# Shaping an antibody around an arginine on a bacterial mRNA interferase

An arginine on a surface loop was the most distinctive residue of this site, met in the starting antibody by both acidic and aromatic side chains. It belongs to a bacterial mRNA interferase, an enzyme that cuts messenger RNA. All structures and changes in binding described here were predicted by computation, and none was checked by measurement.

Target sequence: MRSRPQRGDIWDIDFGRPSGHEQGAGMRPGLVISTDDFNNSGAGLVIVAPLTTAQRGYPSRVKVRAGDSGLRETSWAAVEHLRSLSLLRLRNHRGIVDRAVLNEIERVLDLLLFDHSASE

Starting antibody Fv: VH: DVQLQESGPSLVKPSQTLSLTCSVTGDSITSGEWSWIRKFPGNRLEYMGYVAFRGGTGYNPSLKSRISITRDTSKNQYYLDLNSVTTEDTATYYCANDYYGYWGQGTLVTVSA VL: DIVLTQSPATLSVTPGNSVSLSCRASQSVGNMLHWYQQKSHESPRLLIKAISQRLSGIPSRFSGSGSGTDFTLSINSVETEDFGMYFCQQDLGDVSTFGGGTKLEIK

Predicted complex (target, then binder):
């Protein structure tokens, strides 16, 4: 039986095939950032940030080291590419991230989603 | 406040193992990433490696055959072992938290016959 | 290895004046570039993380900018407590590297 995804989990995720011929493995790692209340809600969904090996100067990308994450190499959670996905797309549990990574994700979400340009 | 304090010998003979302890107070080493960094004479800094929140490690490839970083969560301490030292390993050794940028005071280790 | 080159090696300034310290990377480090201050007989202190994120408790006269391979630490109205060494660090992968430092000294 597949274990239920938890906030902070890294899973191999079937993001589906792009149109065209980019056929690779089809699986890429993703970080579950939705709350466990949402993950267990019966909606059959999770919200994830895809993991990429390219930082590219984006302030919205959060570093995840290979050490305890189950990743082969240092990667970045692409918070700007949030995805709502079916639980059925989550194939293999790879590992977890530290609370410090989740705190940084929350800071990035705050910057992306909330306007703090105060007039004062 | 998080504080880190290095301890260990100040003098080590060539070919021996350099062993240092970092004692952490004010936060648990079971969260964050905890590293060793050294400063050579002439102000060159070298990142040596880290131990992560569940005990996984990452090492500088230039040191990978000689370095081991371990921890004891019950004492809130983590350790550096550097094998087969030479005089080129003479440096001030720092322990640090990589996520928040807290560093210890540093301890000078001299490798000399 | 990603080499970070800091310039100038020494920067003399009269307190009250502003300065800029340069760090150049041999290849792109994205925004994984950080700035440390180390005063004599003290440990390094992280000032700026990820190019421009000033840490809590760091005076607003410190700011960071740049992208890709070229980065700058700016100190507006240098105070006497600011003299010391400044290092940049990149941590794009598991292994960090540091620049050679810029010594900020009184003119």
């Amino acid at each position: 039986m597949r274990s239920r995804p938890q906030r902070g989990d890294i899973w191999d995720i079937d993001f589906g095939r792009p149109s065209g011929h980019e056929q690779g493995a089809g699986m890429r790692p993703g970080l579950v950032i939705s709350t466990d209340d949402f993950n267990n809600s019966g909606a059959g969904l999770v919200i994830v940030a895809p993991l990429t090996t390219a930082q590219r100067g984006y302030p919205s990308r959060v570093k995840v080291r290979a050490g305890d994450s189950g990743l082969r190499e240092t990667s970045w959670a692409a918070v700007e590419h949030l995805r709502s996905l079916s639980l059925l797309r989550l194939r293999n549990h790879r590992g977890i991230v530290d609370r410090a990574v989740l705190n940084e994700i929350e800071r990035v979400l705050d910057l992306l989603l909330f306007d703090h340009s105060a007039s004062e | 406040d998080v504080q880190l304090q290095e301890s260990g010998p100040s003098l080590v003979k060539p070919s021996q193992t350099l062993s240092l302890t970092c004692s952490v107070t004010g936060d648990s080493i079971t969260s964050g990433e905890w590293s060793w960094i050294r400063k050579f004479p002439g102000n060159r800094l070298e990142y040596m490696g880290y131990v992560a929140f569940r005990g996984g490690t990452g090492y500088n490839p230039s040191l990978k055959s000689r370095i081991s970083i371990t921890r004891d969560t019950s004492k809130n301490q983590y350790y550096l072992d550097l094998n087969s030292v030479t005089t080129e390993d003479t440096a001030t050794y720092y322990c640090a938290n990589d996520y928040y940028g807290y560093w210890g005071q540093g301890t000078l280790v001299t490798v000399s016959a | 290895d990603i080499v970070l080159t800091q310039s100038p090696a020494t920067l003399s300034v009269t307190p009250g004046n502003s300065v800029s310290l340069s760090c150049r990377a041999s290849q792109s480090v994205g925004n994984m570039l950080h700035w440390y201050q180390q005063k004599s007989h003290e440990s390094p202190r992280l000032l700026i993380k990820a190019i421009s994120q000033r840490l809590s408790g760091i005076p607003s006269r410190f700011s960071g900018s740049g992208s890709g391979t070229d980065f700058t630490l700016s100190i507006n109205s240098v105070e006497t407590e600011d003299f010391g060494m400044y290092f940049c660090q990149q941590d794009l992968g598991d292994v960090s590297t540091f620049g050679g430092g810029t010594k900020l000294e009184i003119k």

Numbering runs sequentially along each chain rather than following an antibody scheme. Antibody residues are marked VH or VL, and unmarked residues belong to the target.

At the start, that arginine, Arg65, formed salt bridges with VH Glu33 and VH Asp98, hydrogen-bonded to VH Tyr47 and lay against VH Tyr50. CDR-H2 met Asp68, while the light chain covered Gln55, Lys63, Thr74 and Trp76. Each mutant was built on the running best and compared with it.

## 1. VH Gly32→Asp + VH Glu33→Ser + VL Gly30→Asn

This mutant came out ahead in the prediction and became the running best. VH Gly32 had offered a backbone hydrogen bond to Asp98; the aspartate formed a salt bridge with Arg99, though it sat near the like charge of Asp98. VH Ser33 replaced the glutamate's salt bridge with hydrogen bonds to Arg65 and Asp98. VL Asn30 hydrogen-bonded to Gln55 and rested against Gly57, both of which the glycine had only grazed.

VH Asp27 also paired with Arg99, while CDR-H2 lost some contact with Asp68. No single mutation could take the credit.

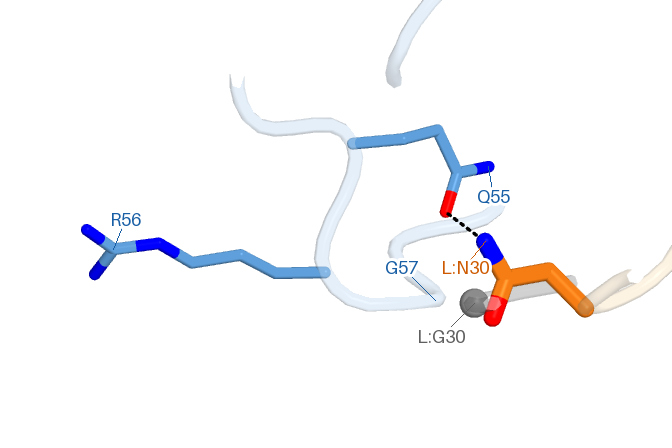
VL Gly30→Asn beside Gln55, Arg56 and Gly57, with the old side chain in gray, the new one in orange and target residues in blue. The close-ups each come from a single predicted structure, whose polar contacts are dashed; a bond that most other predictions lack is treated as absent in the text.

## 2. VH Ser31→Tyr

Predicted binding was stronger with VH Ser31→Tyr, which was carried forward. The serine had hardly reached Arg99, whereas the tyrosine packed against it. An aromatic ring offers a broad face to an arginine's long, flat-tipped side chain, which may explain the gain. CDR-H2 also recovered backbone hydrogen bonds to Asp68.

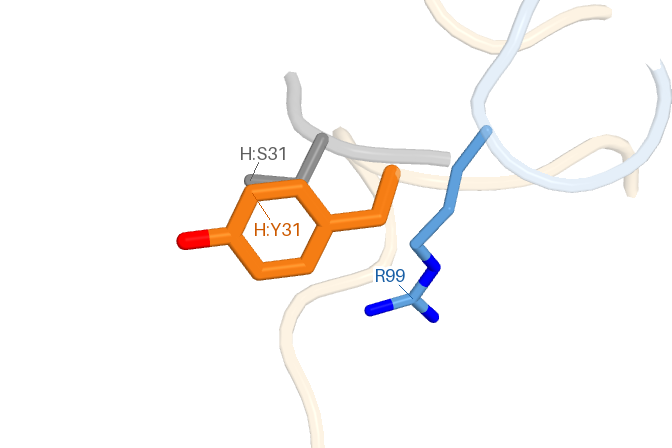
VH Ser31→Tyr next to Arg99.

## 3. VH Tyr31→Gly + VH Gly55→Phe

This pair fell far behind in the prediction and was dropped. No reliable bound arrangement emerged, so the new contacts were unknown. Glycine removed the ring that had covered Arg99, and phenylalanine added bulk where VH Gly55 had just brushed Asp68. Either could have been responsible.

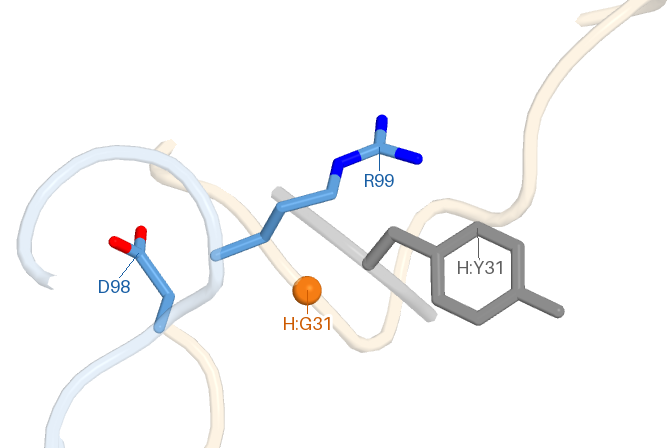
VH Tyr31→Gly near Asp98 and Arg99, with the mutant laid onto the earlier design's pose.

## 4. VL Asp94→Tyr

VL Asp94→Tyr was expected to reduce affinity sharply and was rejected. The aspartate had nestled against Arg65 and Ala66, hydrogen-bonding to Thr74 and the Ala66 backbone. The tyrosine kept no stable contact with the target, and VH Tyr50 lost its hold on Gly67. A large ring probably could not fit where a short polar side chain had.

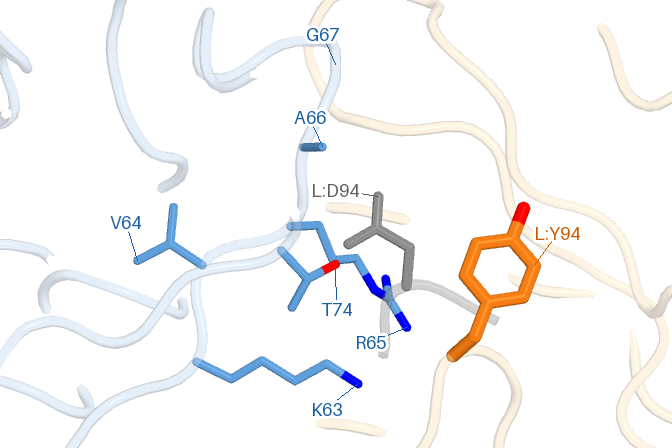
VL Asp94→Tyr by Arg65, Ala66, Gly67 and Thr74.

## 5. VL Asn31→Gln

Predicted binding was essentially unchanged by VL Asn31→Gln, so the asparagine stayed. The longer amide gave up a hydrogen bond to Gln55 and leaned on Pro59 instead, apparently an even trade.

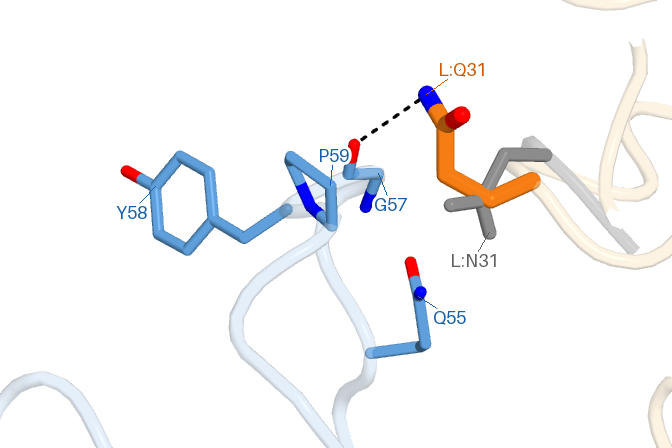
VL Asn31→Gln among Gln55, Gly57, Tyr58 and Pro59.

## 6. VH Ser33→Asp

This mutation was predicted to be strongly deleterious and was not kept. The serine had hydrogen-bonded to Asp98. The aspartate gained a salt bridge with Arg65 but put its negative charge beside Asp98, and VH Phe53 lost a backbone hydrogen bond to Asp68. Repulsion plausibly outweighed the new ion pair, whereas a neutral hydroxyl could sit comfortably between opposite charges.

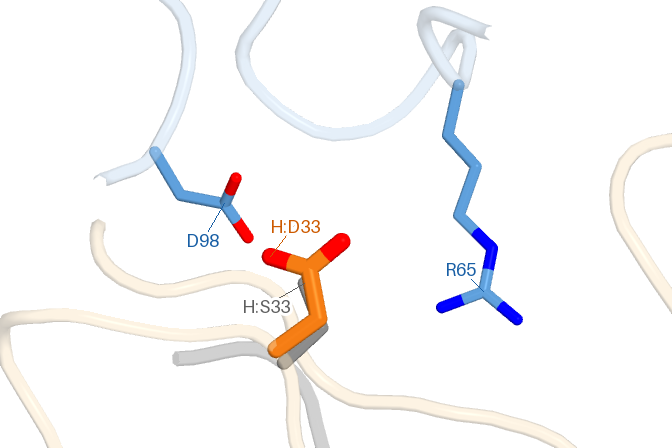
VH Ser33→Asp with Arg65 and Asp98.

## 7. VH Tyr50→Asp + VL Asp94→Asn

Predicted binding was much weaker for this mutant, which was discarded. VH Tyr50 had packed against Arg65 and Gly67 and hydrogen-bonded to the Gly67 backbone, while VL Asp94 had linked the same loop to Thr74. With the ring removed from one and the charge from the other, the complex could not be modelled with confidence, and the effects could not be separated.

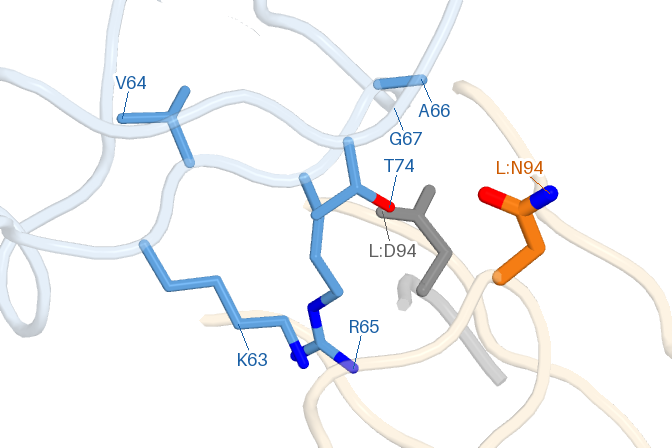
VL Asp94→Asn near Arg65, Ala66 and Thr74, with the mutant superimposed on the earlier design's pose.

## 8. VH Asp27→Glu + VH Tyr50→Trp

Together these were predicted to be neutral, and neither was adopted. VH Glu27 preserved the salt bridge to Arg99. VH Trp50 still covered Arg65 and Gly67 but lacked the tyrosine's hydrogen bond, suggesting that the aromatic surface mattered more than the hydroxyl.

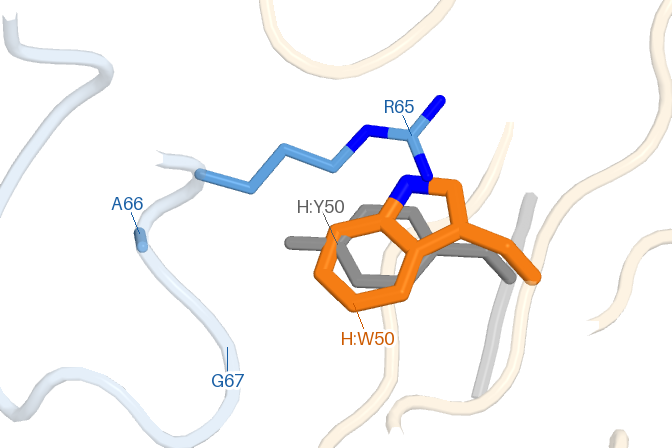
VH Tyr50→Trp alongside Arg65, Ala66 and Gly67.

## 9. VH Asp32→Ser

VH Asp32→Ser came out behind in the prediction, and the aspartate was retained. The salt bridge to Arg99 disappeared, leaving a serine that only skimmed Asp98 and Ala100. VH Tyr99 also lost a hydrogen bond to Glu104. Here, unlike at VH 33, a negative charge seemed worth having despite the nearby Asp98.

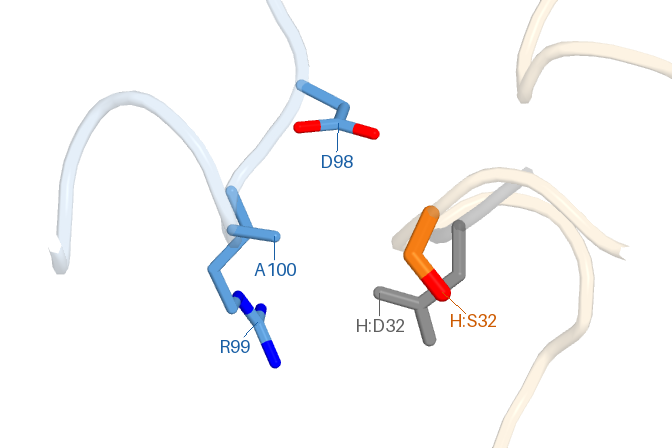
VH Asp32→Ser beside Asp98, Arg99 and Ala100.

## 10. VH Gly56→His + VL Asn31→Leu + VL Asp91→Lys

This combination was expected to reduce affinity greatly and was set aside. It yielded no dependable model of the complex. Previously, VH Gly56 had made a backbone hydrogen bond to Asp68, VL Asn31 had hydrogen-bonded to Gln55, and VL Asp91 had formed a salt bridge with Lys63. Facing Lys63 with another lysine was a natural suspect, but the added histidine bulk or the lost amide could also have contributed.

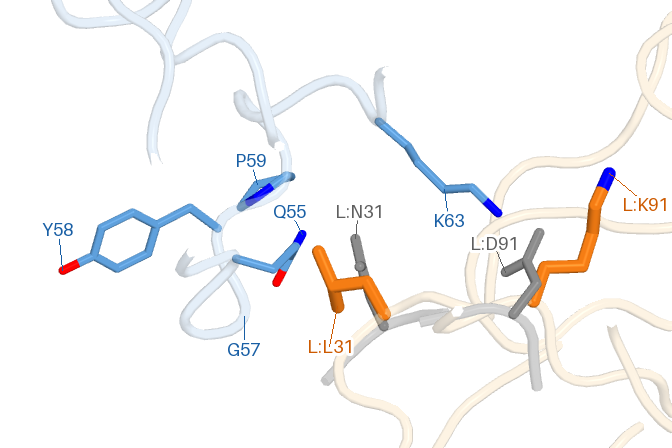
VL Asn31→Leu and VL Asp91→Lys near Gln55, Pro59 and Lys63.

## 11. VH Tyr50→Thr

The prediction put VH Tyr50→Thr far behind, so the tyrosine remained. This mutation alone was enough to leave the antibody without a credible placement. Threonine has a hydroxyl but is probably too short to cover Arg65 and Gly67 as the tyrosine had. That reading fitted the tolerated tryptophan mutant and the heavy predicted loss in the aspartate mutant.

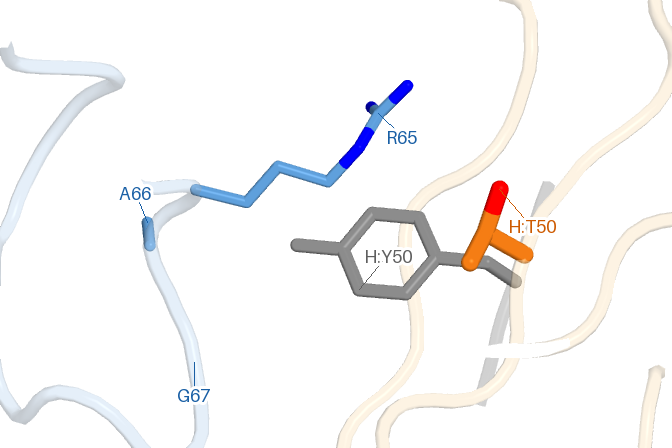
VH Tyr50→Thr by Arg65, Ala66 and Gly67.

## 12. VH Phe53→Arg + VH Gly56→Ser

This pair was expected to enhance affinity and became the running best. VH Arg53 kept the phenylalanine's packing on Ile96 and Asp98, lost its contacts with Asp68 and hydrogen-bonded to the Val97 backbone. VH Ser56 bonded to the Gly67 backbone, where the glycine had bonded to Asp68.

Nearby, VH Asp32 gained hydrogen bonds to the backbone of Arg99 and Ala100, while VH Tyr47 let go of Arg65. A better polar fit may have helped, but neither mutation was tested alone.

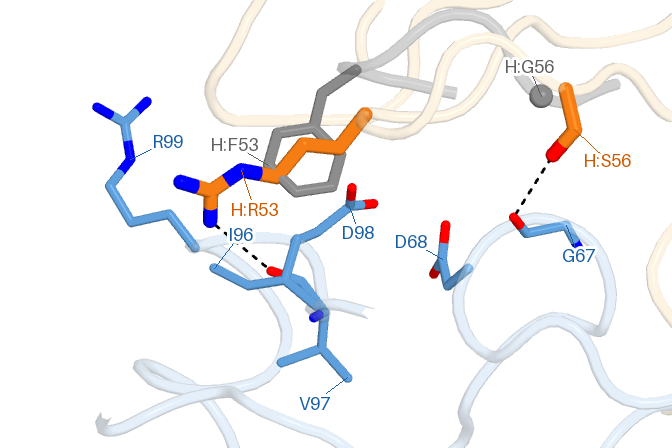
VH Phe53→Arg and VH Gly56→Ser around Gly67, Asp68, Ile96, Val97 and Asp98.

## 13. VH Arg53→Pro

VH Arg53→Pro was predicted to be beneficial and was carried forward. Proline gave up the arginine's contacts with Ile96 and Val97 and packed only on Asp98. Around it, VH Arg54 regained its backbone hydrogen bond to Asp68, VH Ser56 settled against Gly67, and VH Tyr47 rejoined Arg65. Proline restricts the backbone, so it may have held CDR-H2 in a shape that suited its neighbours.

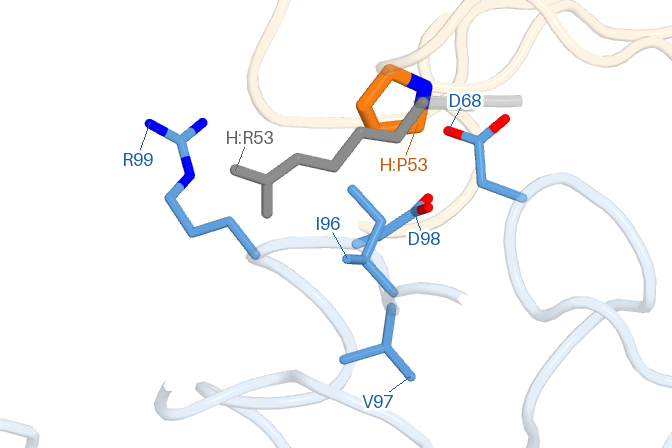
VH Arg53→Pro near Asp68, Ile96, Val97 and Asp98.

## 14. VL Leu55→Met

VL Leu55→Met made no real difference to predicted binding and was not adopted. Neither hydrophobic side chain made lasting contact with the target from this CDR-L2 position.

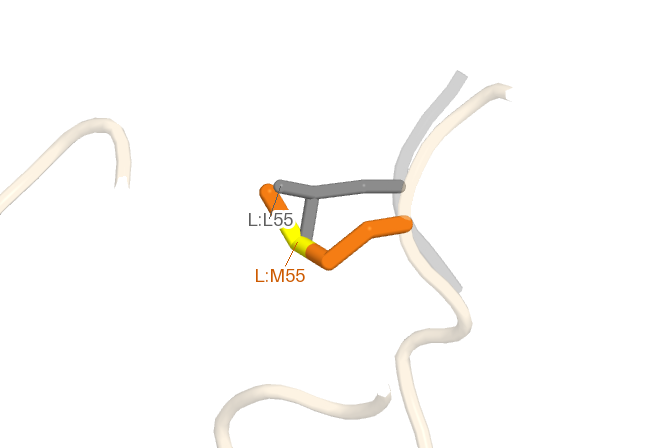
VL Leu55→Met, with no target residue close enough to draw.

## 15. VH Thr30→Ser

This mutant came out level in the prediction, leaving the running best in place. Neither residue engaged the target steadily, and a new hydrogen bond from VH Tyr99 to the Ala100 backbone brought no evident benefit.

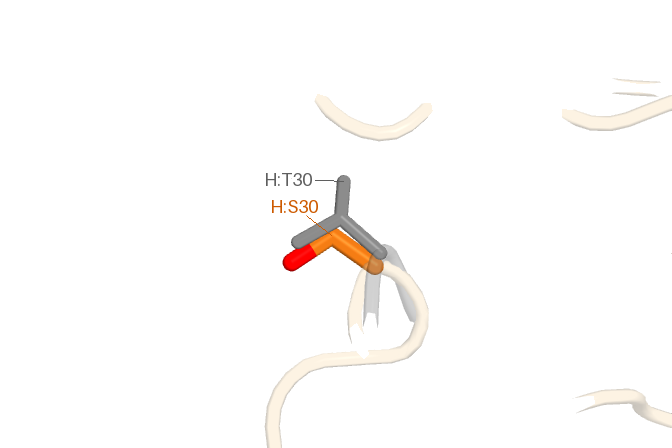
VH Thr30→Ser, with no target residue within drawing range.

## 16. VH Gly58→Ala + VL Leu55→Met

These mutations were predicted to be neutral and were not kept. Both positions lacked stable target contacts before and after. VH Tyr47 lost its hydrogen bond to Arg65 at no apparent cost.

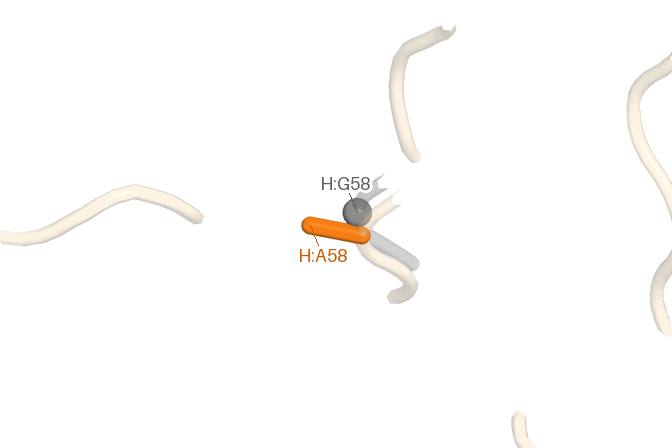
VH Gly58→Ala, with no target residue near enough to show.

## 17. VH Thr30→Ser + VH Gly58→Ala

Predicted binding held steady with this pair, and the running best stood. Neither position gained a foothold on the target. The VH Tyr47 bond to Arg65 was again lost, as was the packing of VL Met32 on Trp76, suggesting that these contacts had some slack.

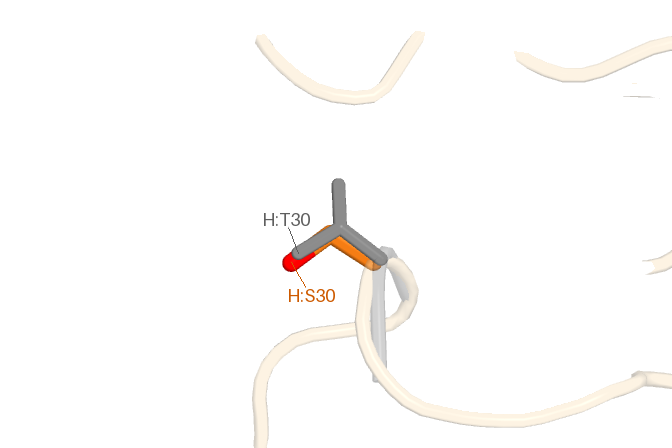
VH Thr30→Ser, with no target residue close enough to appear.

## 18. VH Tyr99→Asn + VL Met32→Leu

Predicted binding was weaker for this mutant, and it was rejected. VH Asn99 still touched Ala100, though with a smaller side chain than the tyrosine. VL Leu32 kept the methionine's packing on Trp76 but no longer lay against Lys63. Reduced coverage at either spot could have explained the loss.

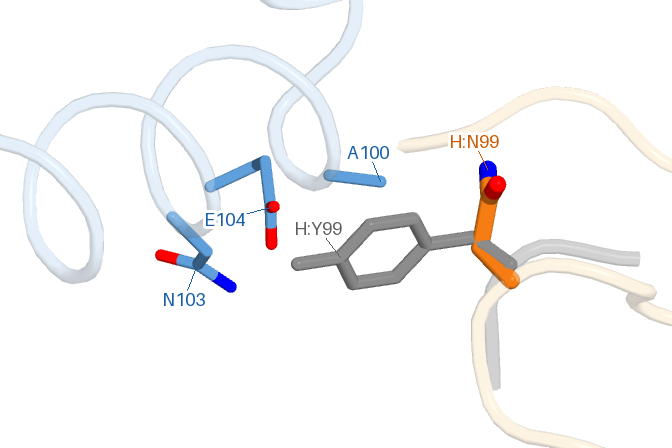
VH Tyr99→Asn next to Ala100, Asn103 and Glu104.

## What this target wants from a binder

Mutant 13 was the overall best, with a confidently modelled interface and predicted binding far stronger than at the start. It carried VH Ser31→Tyr + VH Gly32→Asp + VH Glu33→Ser + VH Phe53→Pro + VH Gly56→Ser + VL Gly30→Asn.

Final antibody Fv: VH: DVQLQESGPSLVKPSQTLSLTCSVTGDSITYDSWSWIRKFPGNRLEYMGYVAPRGSTGYNPSLKSRISITRDTSKNQYYLDLNSVTTEDTATYYCANDYYGYWGQGTLVTVSA VL: DIVLTQSPATLSVTPGNSVSLSCRASQSVNNMLHWYQQKSHESPRLLIKAISQRLSGIPSRFSGSGSGTDFTLSINSVETEDFGMYFCQQDLGDVSTFGGGTKLEIK

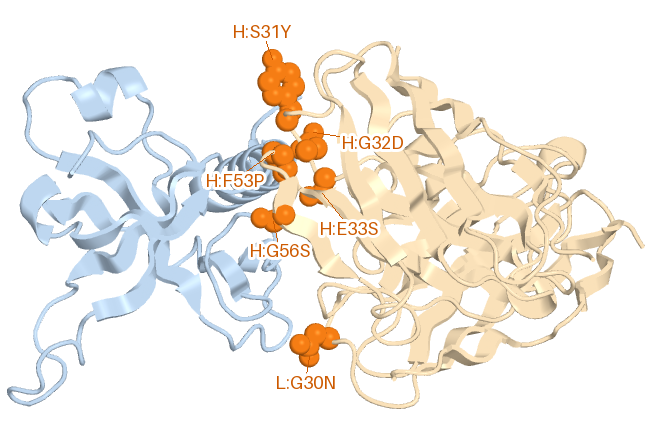
The whole final complex, with the target in pale blue, the antibody in pale orange and side chains that differ from the start as orange spheres.

The predictions favored meeting the target's arginines with both rings and acids. Arg65 took an aromatic at VH 50 and a salt bridge from VH Asp98. Arg99 took tyrosine at VH 31 and acids at VH 27 and VH 32. At VH 33, beside the target's Asp98, neutral serine was preferred.

In CDR-H2, the favored arrangement was proline at VH 53, with a small polar serine at VH 56 bonding to Gly67 and Asp68. On the light chain, it kept VL Asp94 against Ala66 and Thr74, VL Asp91 paired with Lys63, and amides near Gln55, though not all were tested individually.

The clearest things to avoid, by these predictions, were a short side chain at VH 50, aspartate at VH 33, a bulky ring at VL 94 and loss of the acid at VH 32. Conservative changes away from the target, at VH 30, VH 58 and VL 55, offered no predicted gain.